# Reading a nanobody interface on a TraR/DksA family regulator, one swap at a time

The target is a TraR/DksA family transcriptional regulator from the bacterium *Solimonas terrae*, and the sequence used here may be only one domain of it. Proteins of this family are known for regulating transcription by acting on RNA polymerase.

Target sequence: MPQDLRRQLEAQQVQYRTRLEQLERDRRRQGVALSADFAEQAGERENDEVVDALSVGTQVALTQVDRALQRADAGLWGVCERCGRAIADARLRKMPEATRCTRCASRD

The binder is a nanobody, a single antibody domain that reaches its target mainly through three loops, CDR1, CDR2 and CDR3.

Starting nanobody: QVQLVESGGGLVQAGGSLRLSCAASGSVFSINDSGWYRQAPGKQRELVAAILPGGSIVYADSVKGRFTLSRDNAKNTVYLQMNSLKPEDTAVYYCNVIGRRVYWGQGTQVTVSS

Here is the predicted structure of the unmutated complex.
Amino acid sequence: MPQDLRRQLEAQQVQYRTRLEQLERDRRRQGVALSADFAEQAGERENDEVVDALSVGTQVALTQVDRALQRADAGLWGVCERCGRAIADARLRKMPEATRCTRCASRD
Amino acid sequence: QVQLVESGGGLVQAGGSLRLSCAASGSVFSINDSGWYRQAPGKQRELVAAILPGGSIVYADSVKGRFTLSRDNAKNTVYLQMNSLKPEDTAVYYCNVIGRRVYWGQGTQVTVSS
């Protein structure tokens, strides 16, 4: 793995972990401040759904970055996990977390 | 938790064969990268062979044509058949699974004498 791409993935990893911590803190504050008013409870449930969706998306992104780094440490950098062929260099430069080649990624 | 148990290591003369086994505590090999790594004294752990989630197998150049990786999903086991062994194949061999975390076995010693 090129060292510049590794540093980029590691920076993304830190960024996503930090974001998950912030989203969890926001969820806890909102949980304590729940209102008995029905309209306020409905608004707070909508905000909780948005925070939950952002948390899921961030967790998926972190999982992809973690997996790419783990595969790199295991000597599987740039090997498509579906077909075993090399992932194009241009694809890895744009998306260093990629574990599938363009063909295999488009099938899913 | 995934538990991995290697077996089949030992002492063998150059040119001989060994078969390593790695049994898992659950159905982990069919959906994850898994494989065999080795570490000789004073060297870094290196990839020997891996099976990918799609079923394709990758070998280190130093073992191509001599080692064969296979998987028995019914037994939750992966195997490494090692033929034409050389003294430079002497190492501790580890199996792993790359799931949400990387899980390693305890290792099994392979010693190839001249």

Residues are counted straight along each chain, not by an antibody numbering scheme.

The site has two parts. One is a stretch of helix, where the target shows Arg67, Gln70, Arg71, Asp73 and Ala74. The other is the loop that follows, from Gly75 and Leu76 through Val79, Cys80, Glu81, Arg82, Cys83 and Gly84. Positive charge, negative charge and greasy surface therefore sit close together.

In the starting model, the binder's Asp33 (CDR1) forms salt bridges with the target's Arg67 and Arg71. In CDR2, Ala50 and Leu52 cover Leu76, Leu52 and Pro53 lie against Glu81, Gly54 pairs with Glu81 backbone to backbone, and the Ser56 side chain hydrogen-bonds to the backbone of Cys83. In CDR3, Ile98 makes a backbone hydrogen bond to Arg67 and Val102 rests on Gln70. Framework Tyr37 reaches Ala74.

Everything below, shapes and rankings alike, is computed: the structures are predicted and the interfaces scored from them, with nothing measured. Each mutant is compared with the parent, meaning the best design so far.

## L52Y

Leu52 sits in CDR2 against the target's Leu76 and Glu81. Can a tyrosine take its place? The mutant ranks far worse, and the parent stays. The prediction no longer settles on a dependable docking, so no new contacts can be read for Tyr52. Tyrosine is larger than leucine and carries a polar hydroxyl, and one or both may suit this spot poorly.

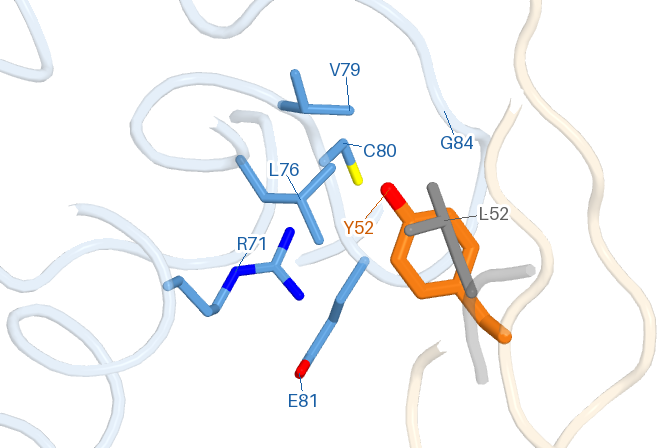
L52Y in close-up, with the old side chain in gray, the new one in orange and the target's residues, including Leu76 and Glu81, in blue. Only one of the repeated predictions is pictured each time, with dashes for its possible hydrogen bonds; a bond that most other predictions lack is treated as absent in the text.

## D33E

Asp33 bridges the target's Arg67 and Arg71, touches Leu76, and lies near Glu81, which has the same charge. Does a glutamate, equally negative but one carbon longer, do the same job? It ranks far worse, and again the model loses its confident docking. Since the charge is unchanged, the added length is the likelier problem: negative charge alone does not seem to be enough here.

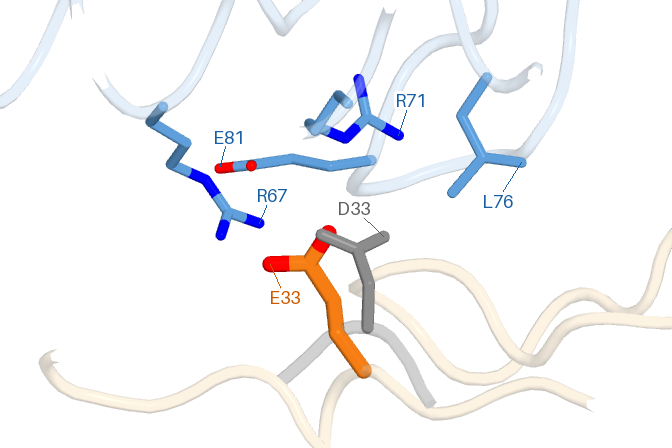
D33E laid onto the earlier design's pose, with the target's Arg67, Arg71, Leu76 and Glu81.

## S56G

What happens when Ser56 of CDR2 gives up its side chain altogether? The glycine mutant ranks far worse than the parent, with no trustworthy docking left to inspect. The serine side chain had been hydrogen-bonded to the backbone of the target's Cys83, and glycine has nothing to offer in its place. It also makes the loop more flexible, so the lost bond may not be the whole story.

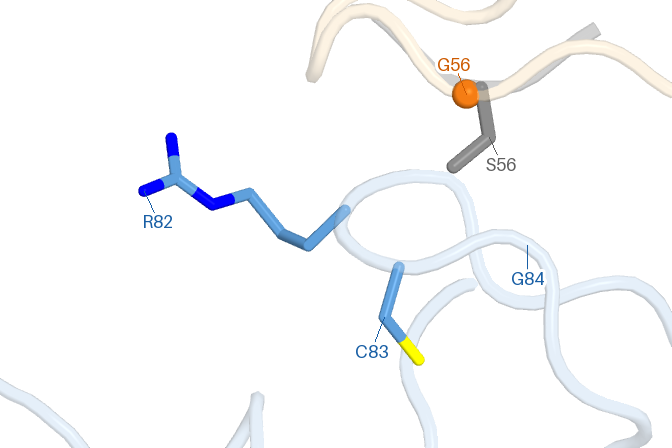
S56G in close-up, beside the target's Arg82, Cys83 and Gly84.

## P53K

Pro53 rests on the target's Glu81, an acidic residue. Would a lysine there find a partner? This mutant ranks worse, though its docking can still be read. Lys53 makes no modelled salt bridge with Glu81 and instead ends up near Arg67, another positive charge. Elsewhere, Ile98 gains a contact with Ala74 while Asp33 loses its packing against Arg71. Repulsion between Lys53 and Arg67 probably contributes to the drop.

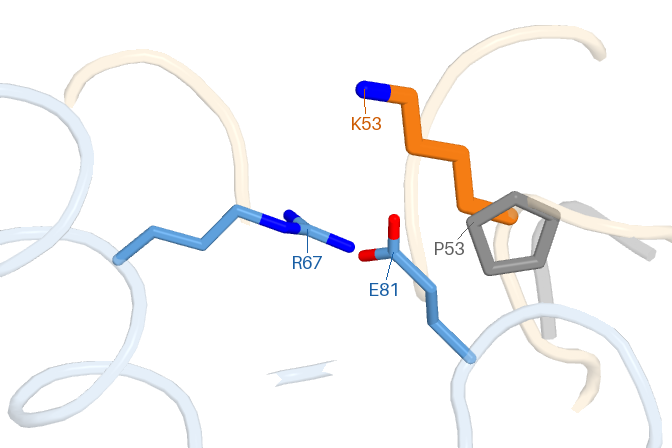
P53K in close-up, with the target's Arg67 and Glu81.

## D33I

Back at Asp33, could a greasy isoleucine make up for the lost charge by leaning on Leu76? The mutant ranks far worse, and its docking is not predicted with confidence. Isoleucine cannot form salt bridges with the target's Arg67 and Arg71, which probably leaves those charges without a partner. Removing the like charge near Glu81 does not rescue the design.

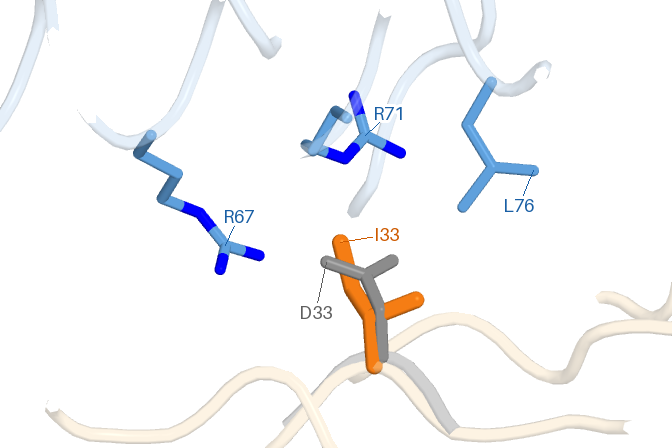
D33I laid onto the earlier design's pose, with the target's Arg67, Arg71 and Leu76.

## V102I

Val102, near the end of CDR3, touches only the target's Gln70. Does one more carbon help? Yes: the mutant ranks better and becomes the new parent, so Ile102 is carried forward. The isoleucine still lies on Gln70 and now reaches Asp73 and Ala74 too. Ser56 also picks up a hydrogen bond to the backbone of Arg82 and packs against Cys83, while Ile98 adds contact with Gln70. The larger greasy side chain probably fills space that valine left open.

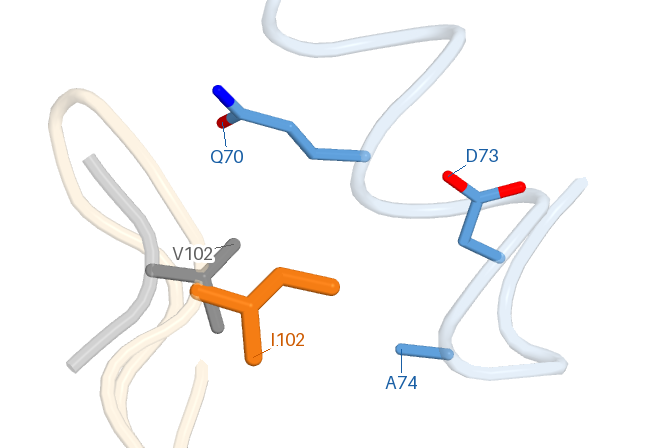
V102I in close-up, with the target's Gln70, Asp73 and Ala74.

## L52D

With Ile102 in place, can position 52 accept a negative charge? The aspartate mutant ranks far worse, and the confident docking disappears. Leu52 had been covering Leu76 and lying along Glu81. Aspartate is smaller, prefers water to a greasy neighbor, and would bring a second negative charge toward Glu81, so both polarity and charge plausibly count against it.

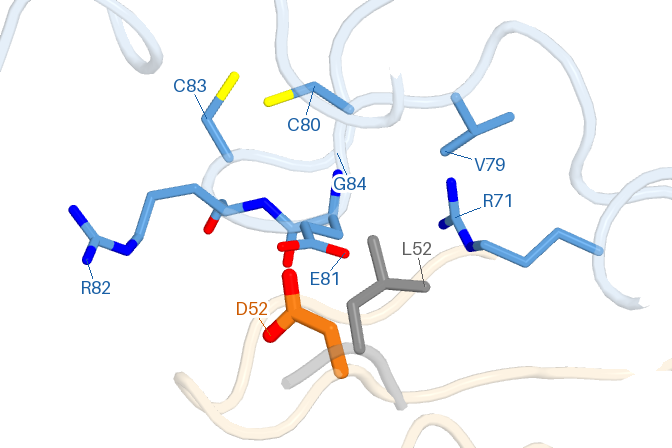
L52D laid onto the earlier design's pose, with target residues from Arg71 to Gly84, among them Glu81 and Cys83.

## I98L

Ile98 in CDR3 packs against the target's Gln70, Arg71 and Ala74. Does it matter if the same number of carbons is arranged differently, as leucine? It does, since this mutant ranks better, and Leu98 joins Ile102 in the parent. Leu98 touches the same three residues. Nearby, the backbone hydrogen bond to Gln70 passes from Arg100 to Gly99. These contacts do not really explain the gain; a better fit of leucine's shape is possible, but unproven.

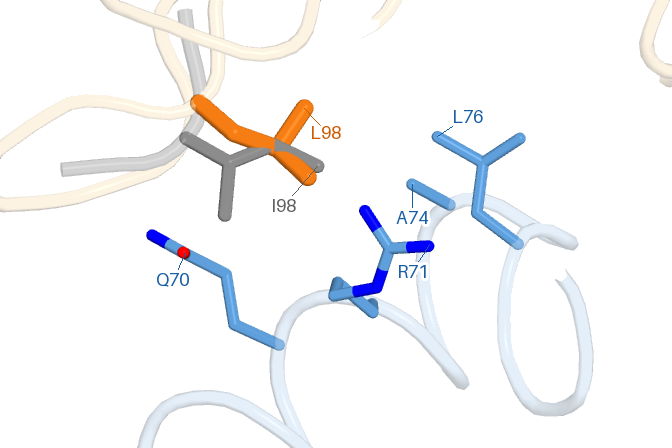
I98L in close-up, with the target's Gln70, Arg71, Ala74 and Leu76.

## S56A

Does Ser56 need its hydroxyl, or only a small side chain? The alanine mutant ranks about the same as the parent, which is kept. Ala56 loses the side-chain hydrogen bond to the backbone of Cys83 but still packs on Cys83. That hydrogen bond therefore seems to add little by itself. It also suggests that the trouble with glycine here came from losing the whole side chain, or from the extra flexibility.

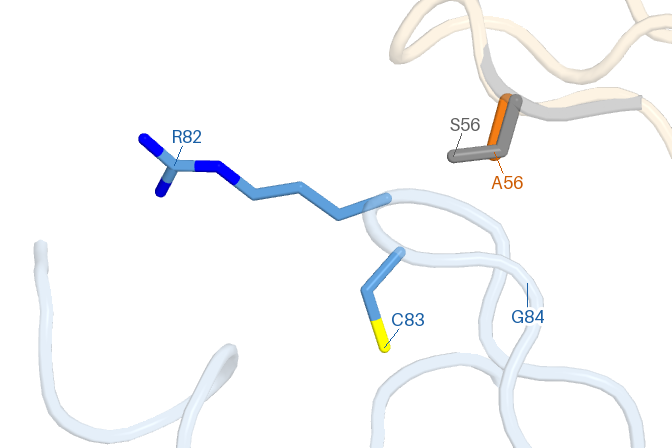
S56A in close-up, beside the target's Arg82, Cys83 and Gly84.

## L52Y, on the new parent

Now that CDR3 carries Leu98 and Ile102, is tyrosine at position 52 any more welcome? It is not: the mutant again ranks far worse, and again no reliable docking emerges. Leu52 still holds its place on the target's Leu76 and Glu81 in the parent, and the CDR3 changes have not made room for a bulkier, partly polar ring. The likely objection is the same as before.

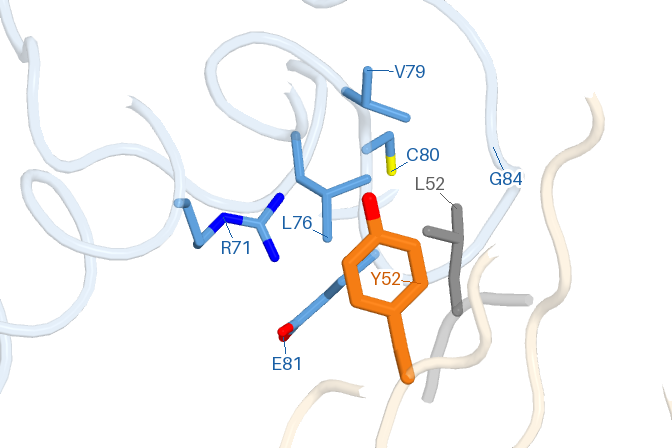
L52Y on the later parent, with the target's Leu76, Val79, Glu81 and neighboring residues.

## G54L

Gly54 has no side chain, and meets the target through a backbone-to-backbone hydrogen bond with Glu81. What does a leucine add? The mutant ranks worse. Leu54 packs on Arg82, but the backbone bond to Glu81 is gone, and neighboring Leu52 comes away from Leu76. The bulk of the new side chain probably disturbs the loop, trading good contacts for a lesser one.

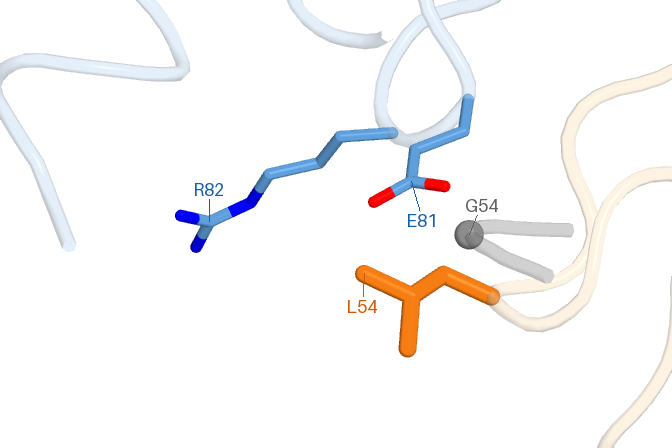
G54L in close-up, with the target's Glu81 and Arg82.

## R101K

Arg101 in CDR3 only grazes the target's Gln70. Does exchanging one positive residue for another change anything? The ranking stays about the same, and the parent is kept. Lys101 grazes Gln70 just as lightly. With the charge preserved and so little contact to lose, a flat result is what one would expect.

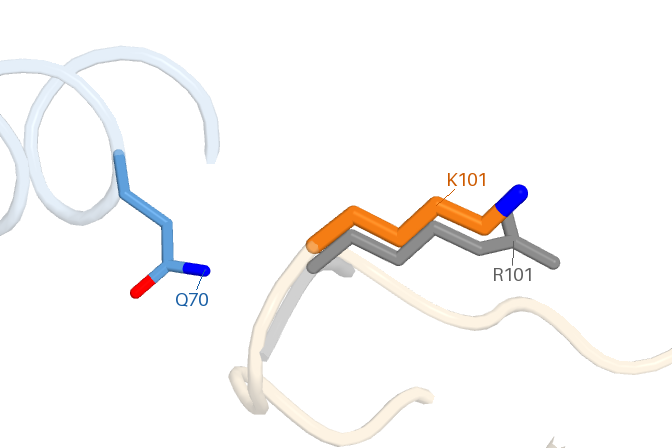
R101K in close-up, with the target's Gln70.

## L52I/G54R/G99W

This mutant makes three swaps: isoleucine for Leu52, arginine for Gly54, and tryptophan for Gly99 in CDR3. How do they fare together? They rank far worse. Ile52 leaves Leu76, though it holds Glu81 and gains Arg82 and Cys83. Arg54 loses the backbone bond to Glu81 and sits against Arg82, a like charge. Trp99 keeps the backbone hydrogen bond to Gln70. Ser56 and Val58 also lose their packing on Cys83 and Gly84. The crowding of positive charge probably hurts, but the blame cannot be divided among the three.

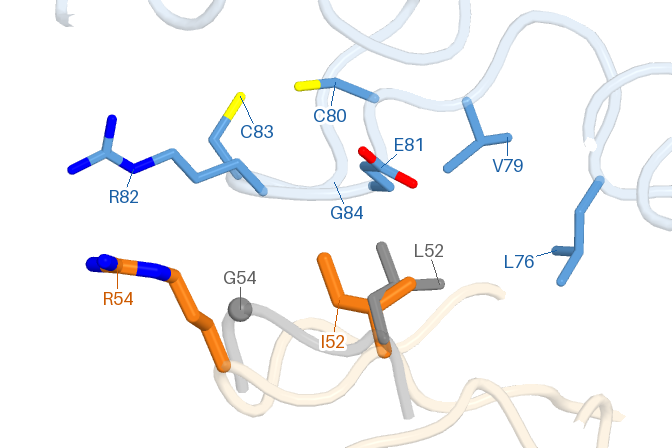
L52I and G54R in close-up, with target residues from Leu76 to Gly84, among them Glu81 and Arg82.

## V58I/L98I/R100G

Here Val58 in CDR2 becomes isoleucine, Leu98 returns to isoleucine, and Arg100 becomes glycine. Does the combination hold up? It ranks worse than the parent. Ile58 moves its packing from the target's Gly84 to Val79, while Ile98 touches the same residues as Leu98. Gly100 takes over the backbone hydrogen bond to Gln70 from Gly99, and Ala50 loses Leu76. The return to Ile98 may contribute, since the opposite swap ranked better, but the trial does not isolate it.

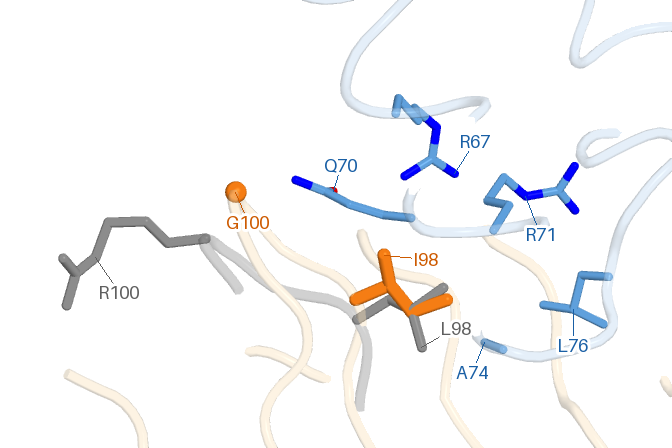
L98I and R100G in close-up, with the target's Gln70, Arg71, Ala74 and neighbors.

## L98Q

Leu98 lies across Gln70, Arg71 and Ala74, a patch with both polar and greasy character. Would a glutamine of similar length do as well? It ranks far worse, and the confident docking is lost. Glutamine swaps a greasy tip for a polar amide, which probably gives up the water-avoiding contact that leucine supplies, for instance against Ala74.

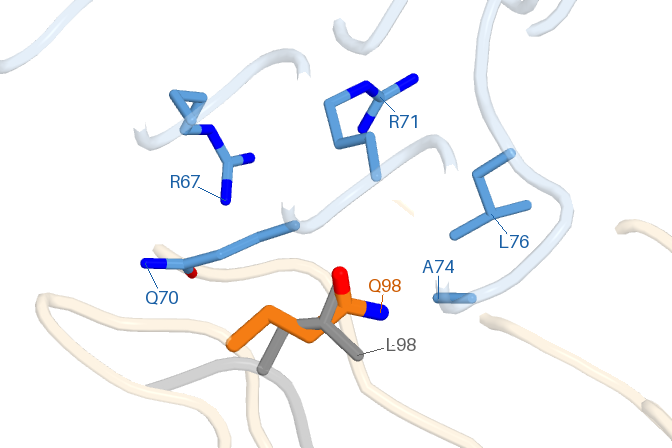
L98Q in close-up, with the target's Arg67, Gln70, Arg71, Ala74 and Leu76.

## G99S

Gly99 contributes a backbone hydrogen bond to the target's Gln70. Does a small side chain there get in the way? Apparently not: the serine mutant ranks about the same, and the parent stands. Ser99 makes the same backbone bond, and its side chain finds no new partner on the target. A contact made by the backbone can survive a modest change of side chain.

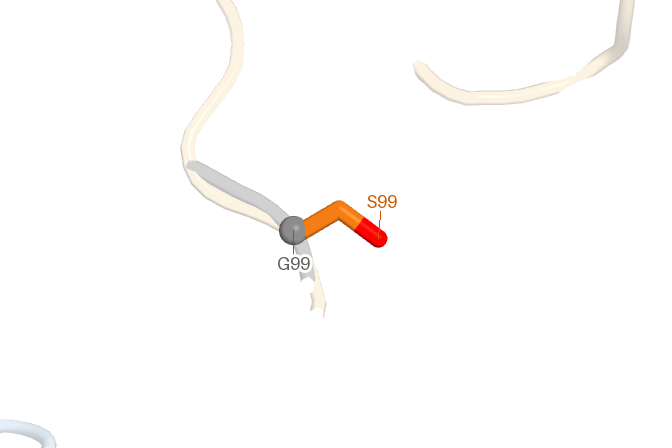
G99S in close-up, with no target residue near enough to be drawn.

## P53A/S56A/V58I

Three CDR2 swaps arrive together: alanine for Pro53, alanine for Ser56, and isoleucine for Val58. What do they do as a group? The mutant ranks better, and all three join Leu98 and Ile102 in the parent. Ala53 now only skims Arg67 and Glu81. Ala56 pairs with Glu81 backbone to backbone and packs on Glu81, Arg82 and Cys83. Ile58 covers both Val79 and Gly84.

The surroundings shift too. Gly55 takes up a backbone pairing with Glu81 as Gly54 drops its own, Leu47 replaces Ala50 on Leu76, and Arg100 gains a backbone hydrogen bond to Gln70. S56A alone had made no real difference, so the gain probably depends on the other swaps or on the combination; which one matters most is unresolved.

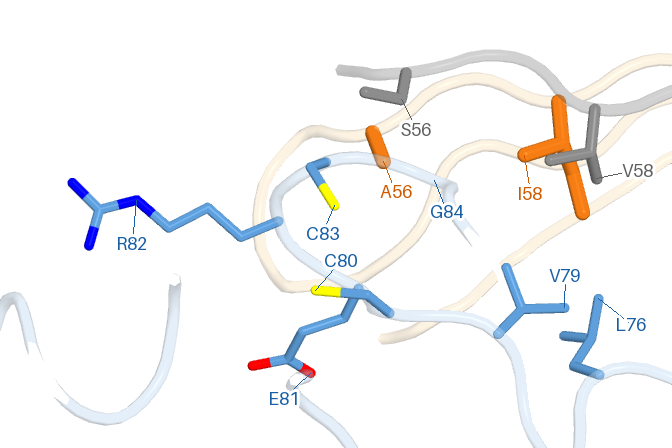
S56A and V58I in close-up, with target residues from Leu76 to Gly84, among them Val79, Glu81 and Cys83.

## A56H

Can position 56 hold a histidine, which is large but able to hydrogen-bond? This mutant ranks far worse. The His56 side chain does bond to the backbone of Cys83 and packs on it, yet it loses the backbone pairing with Glu81 and the contact with Arg82. Gly55 also drops its pairing with Glu81, though Gly54 regains one, while Leu47 leaves Leu76 and Ile58 leaves Val79. The ring is probably too bulky for this close-fitting stretch.

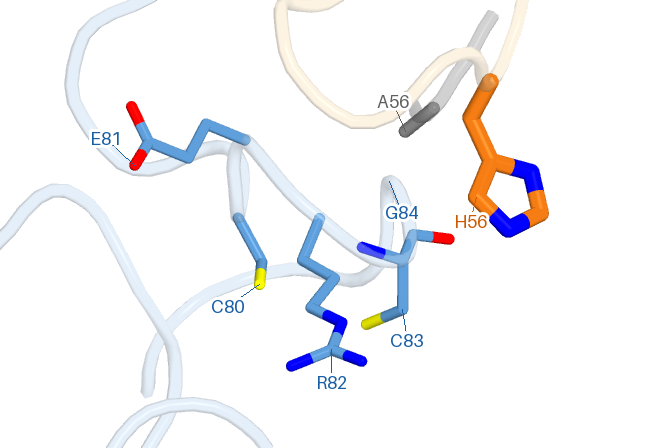
A56H in close-up, with the target's Cys80, Glu81, Arg82, Cys83 and Gly84.

## D33T/I58E/L98V

This mutant changes all three regions: threonine for Asp33, glutamate for Ile58, and valine for Leu98. Does the interface survive? It ranks far worse, with no confident docking. In the parent, Asp33 bridges Arg67 and Arg71, Ile58 covers Val79 and Gly84, and Leu98 packs on Gln70, Arg71 and Ala74. The swaps remove a charge, add one beside a greasy neighbor, and shorten a side chain. Any of these could do harm, and the trial cannot separate them.

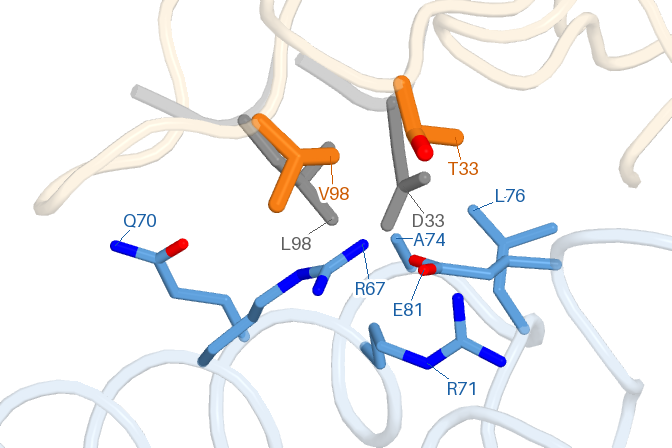
D33T and L98V laid onto the earlier design's pose, with the target's Arg67, Arg71, Ala74, Glu81 and neighbors.

## The design that comes out on top

The best design is therefore the parent that carries P53A, S56A, V58I, I98L and V102I. It ranks far better than the starting nanobody, and its docking is predicted with confidence.

Best design: QVQLVESGGGLVQAGGSLRLSCAASGSVFSINDSGWYRQAPGKQRELVAAILAGGAIIYADSVKGRFTLSRDNAKNTVYLQMNSLKPEDTAVYYCNVLGRRIYWGQGTQVTVSS

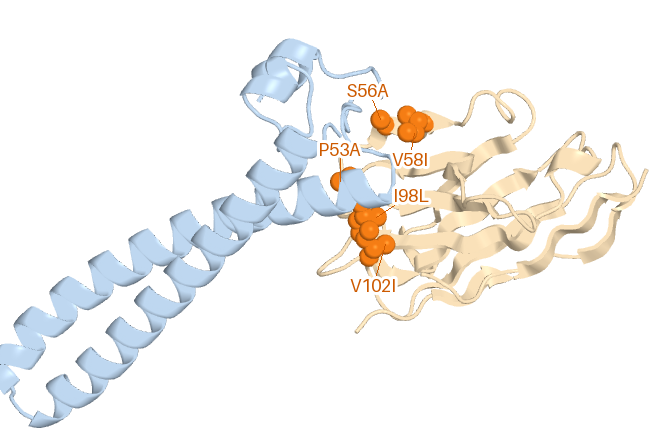
The whole final complex, with the target in pale blue, the binder in pale orange, and the side chains that differ from the start as orange spheres.

## What this target wants from a binder

On the helix side, the predictions favor a short negative side chain facing the target's Arg67 and Arg71. Asp33 fills that role; glutamate and isoleucine each rank far worse, and threonine falls with them in a mixed mutant. Beside it, position 98 favors a greasy side chain, leucine above all. Glutamine fails there, while isoleucine ranks lower in a direct comparison. At position 102, isoleucine is favored over valine, although in the final model it touches only Gln70, so its wider reach is less certain.

On the loop side, leucine at position 52 is the choice to keep, over Leu76 and Glu81. Tyrosine and aspartate both fail, and isoleucine appears only in a losing combination. Position 56 favors something small but not absent: serine and alanine are about equal when compared directly, whereas glycine and histidine rank far worse. Isoleucine at 58 and alanine at 53 belong to a winning group, so their separate worth remains open.

The backbone of CDR2 needs room to pair with Glu81, which argues against bulk at position 54. Extra positive charge at 53 is best avoided with Arg67 nearby, and the same caution probably applies at 54, next to Arg82. Positions 99 and 101 tolerate mild swaps, so they offer freedom more than gain. Tyr37, Leu47 and Gly55 also touch the target in the final model, but they were never varied, and their importance is still an open question.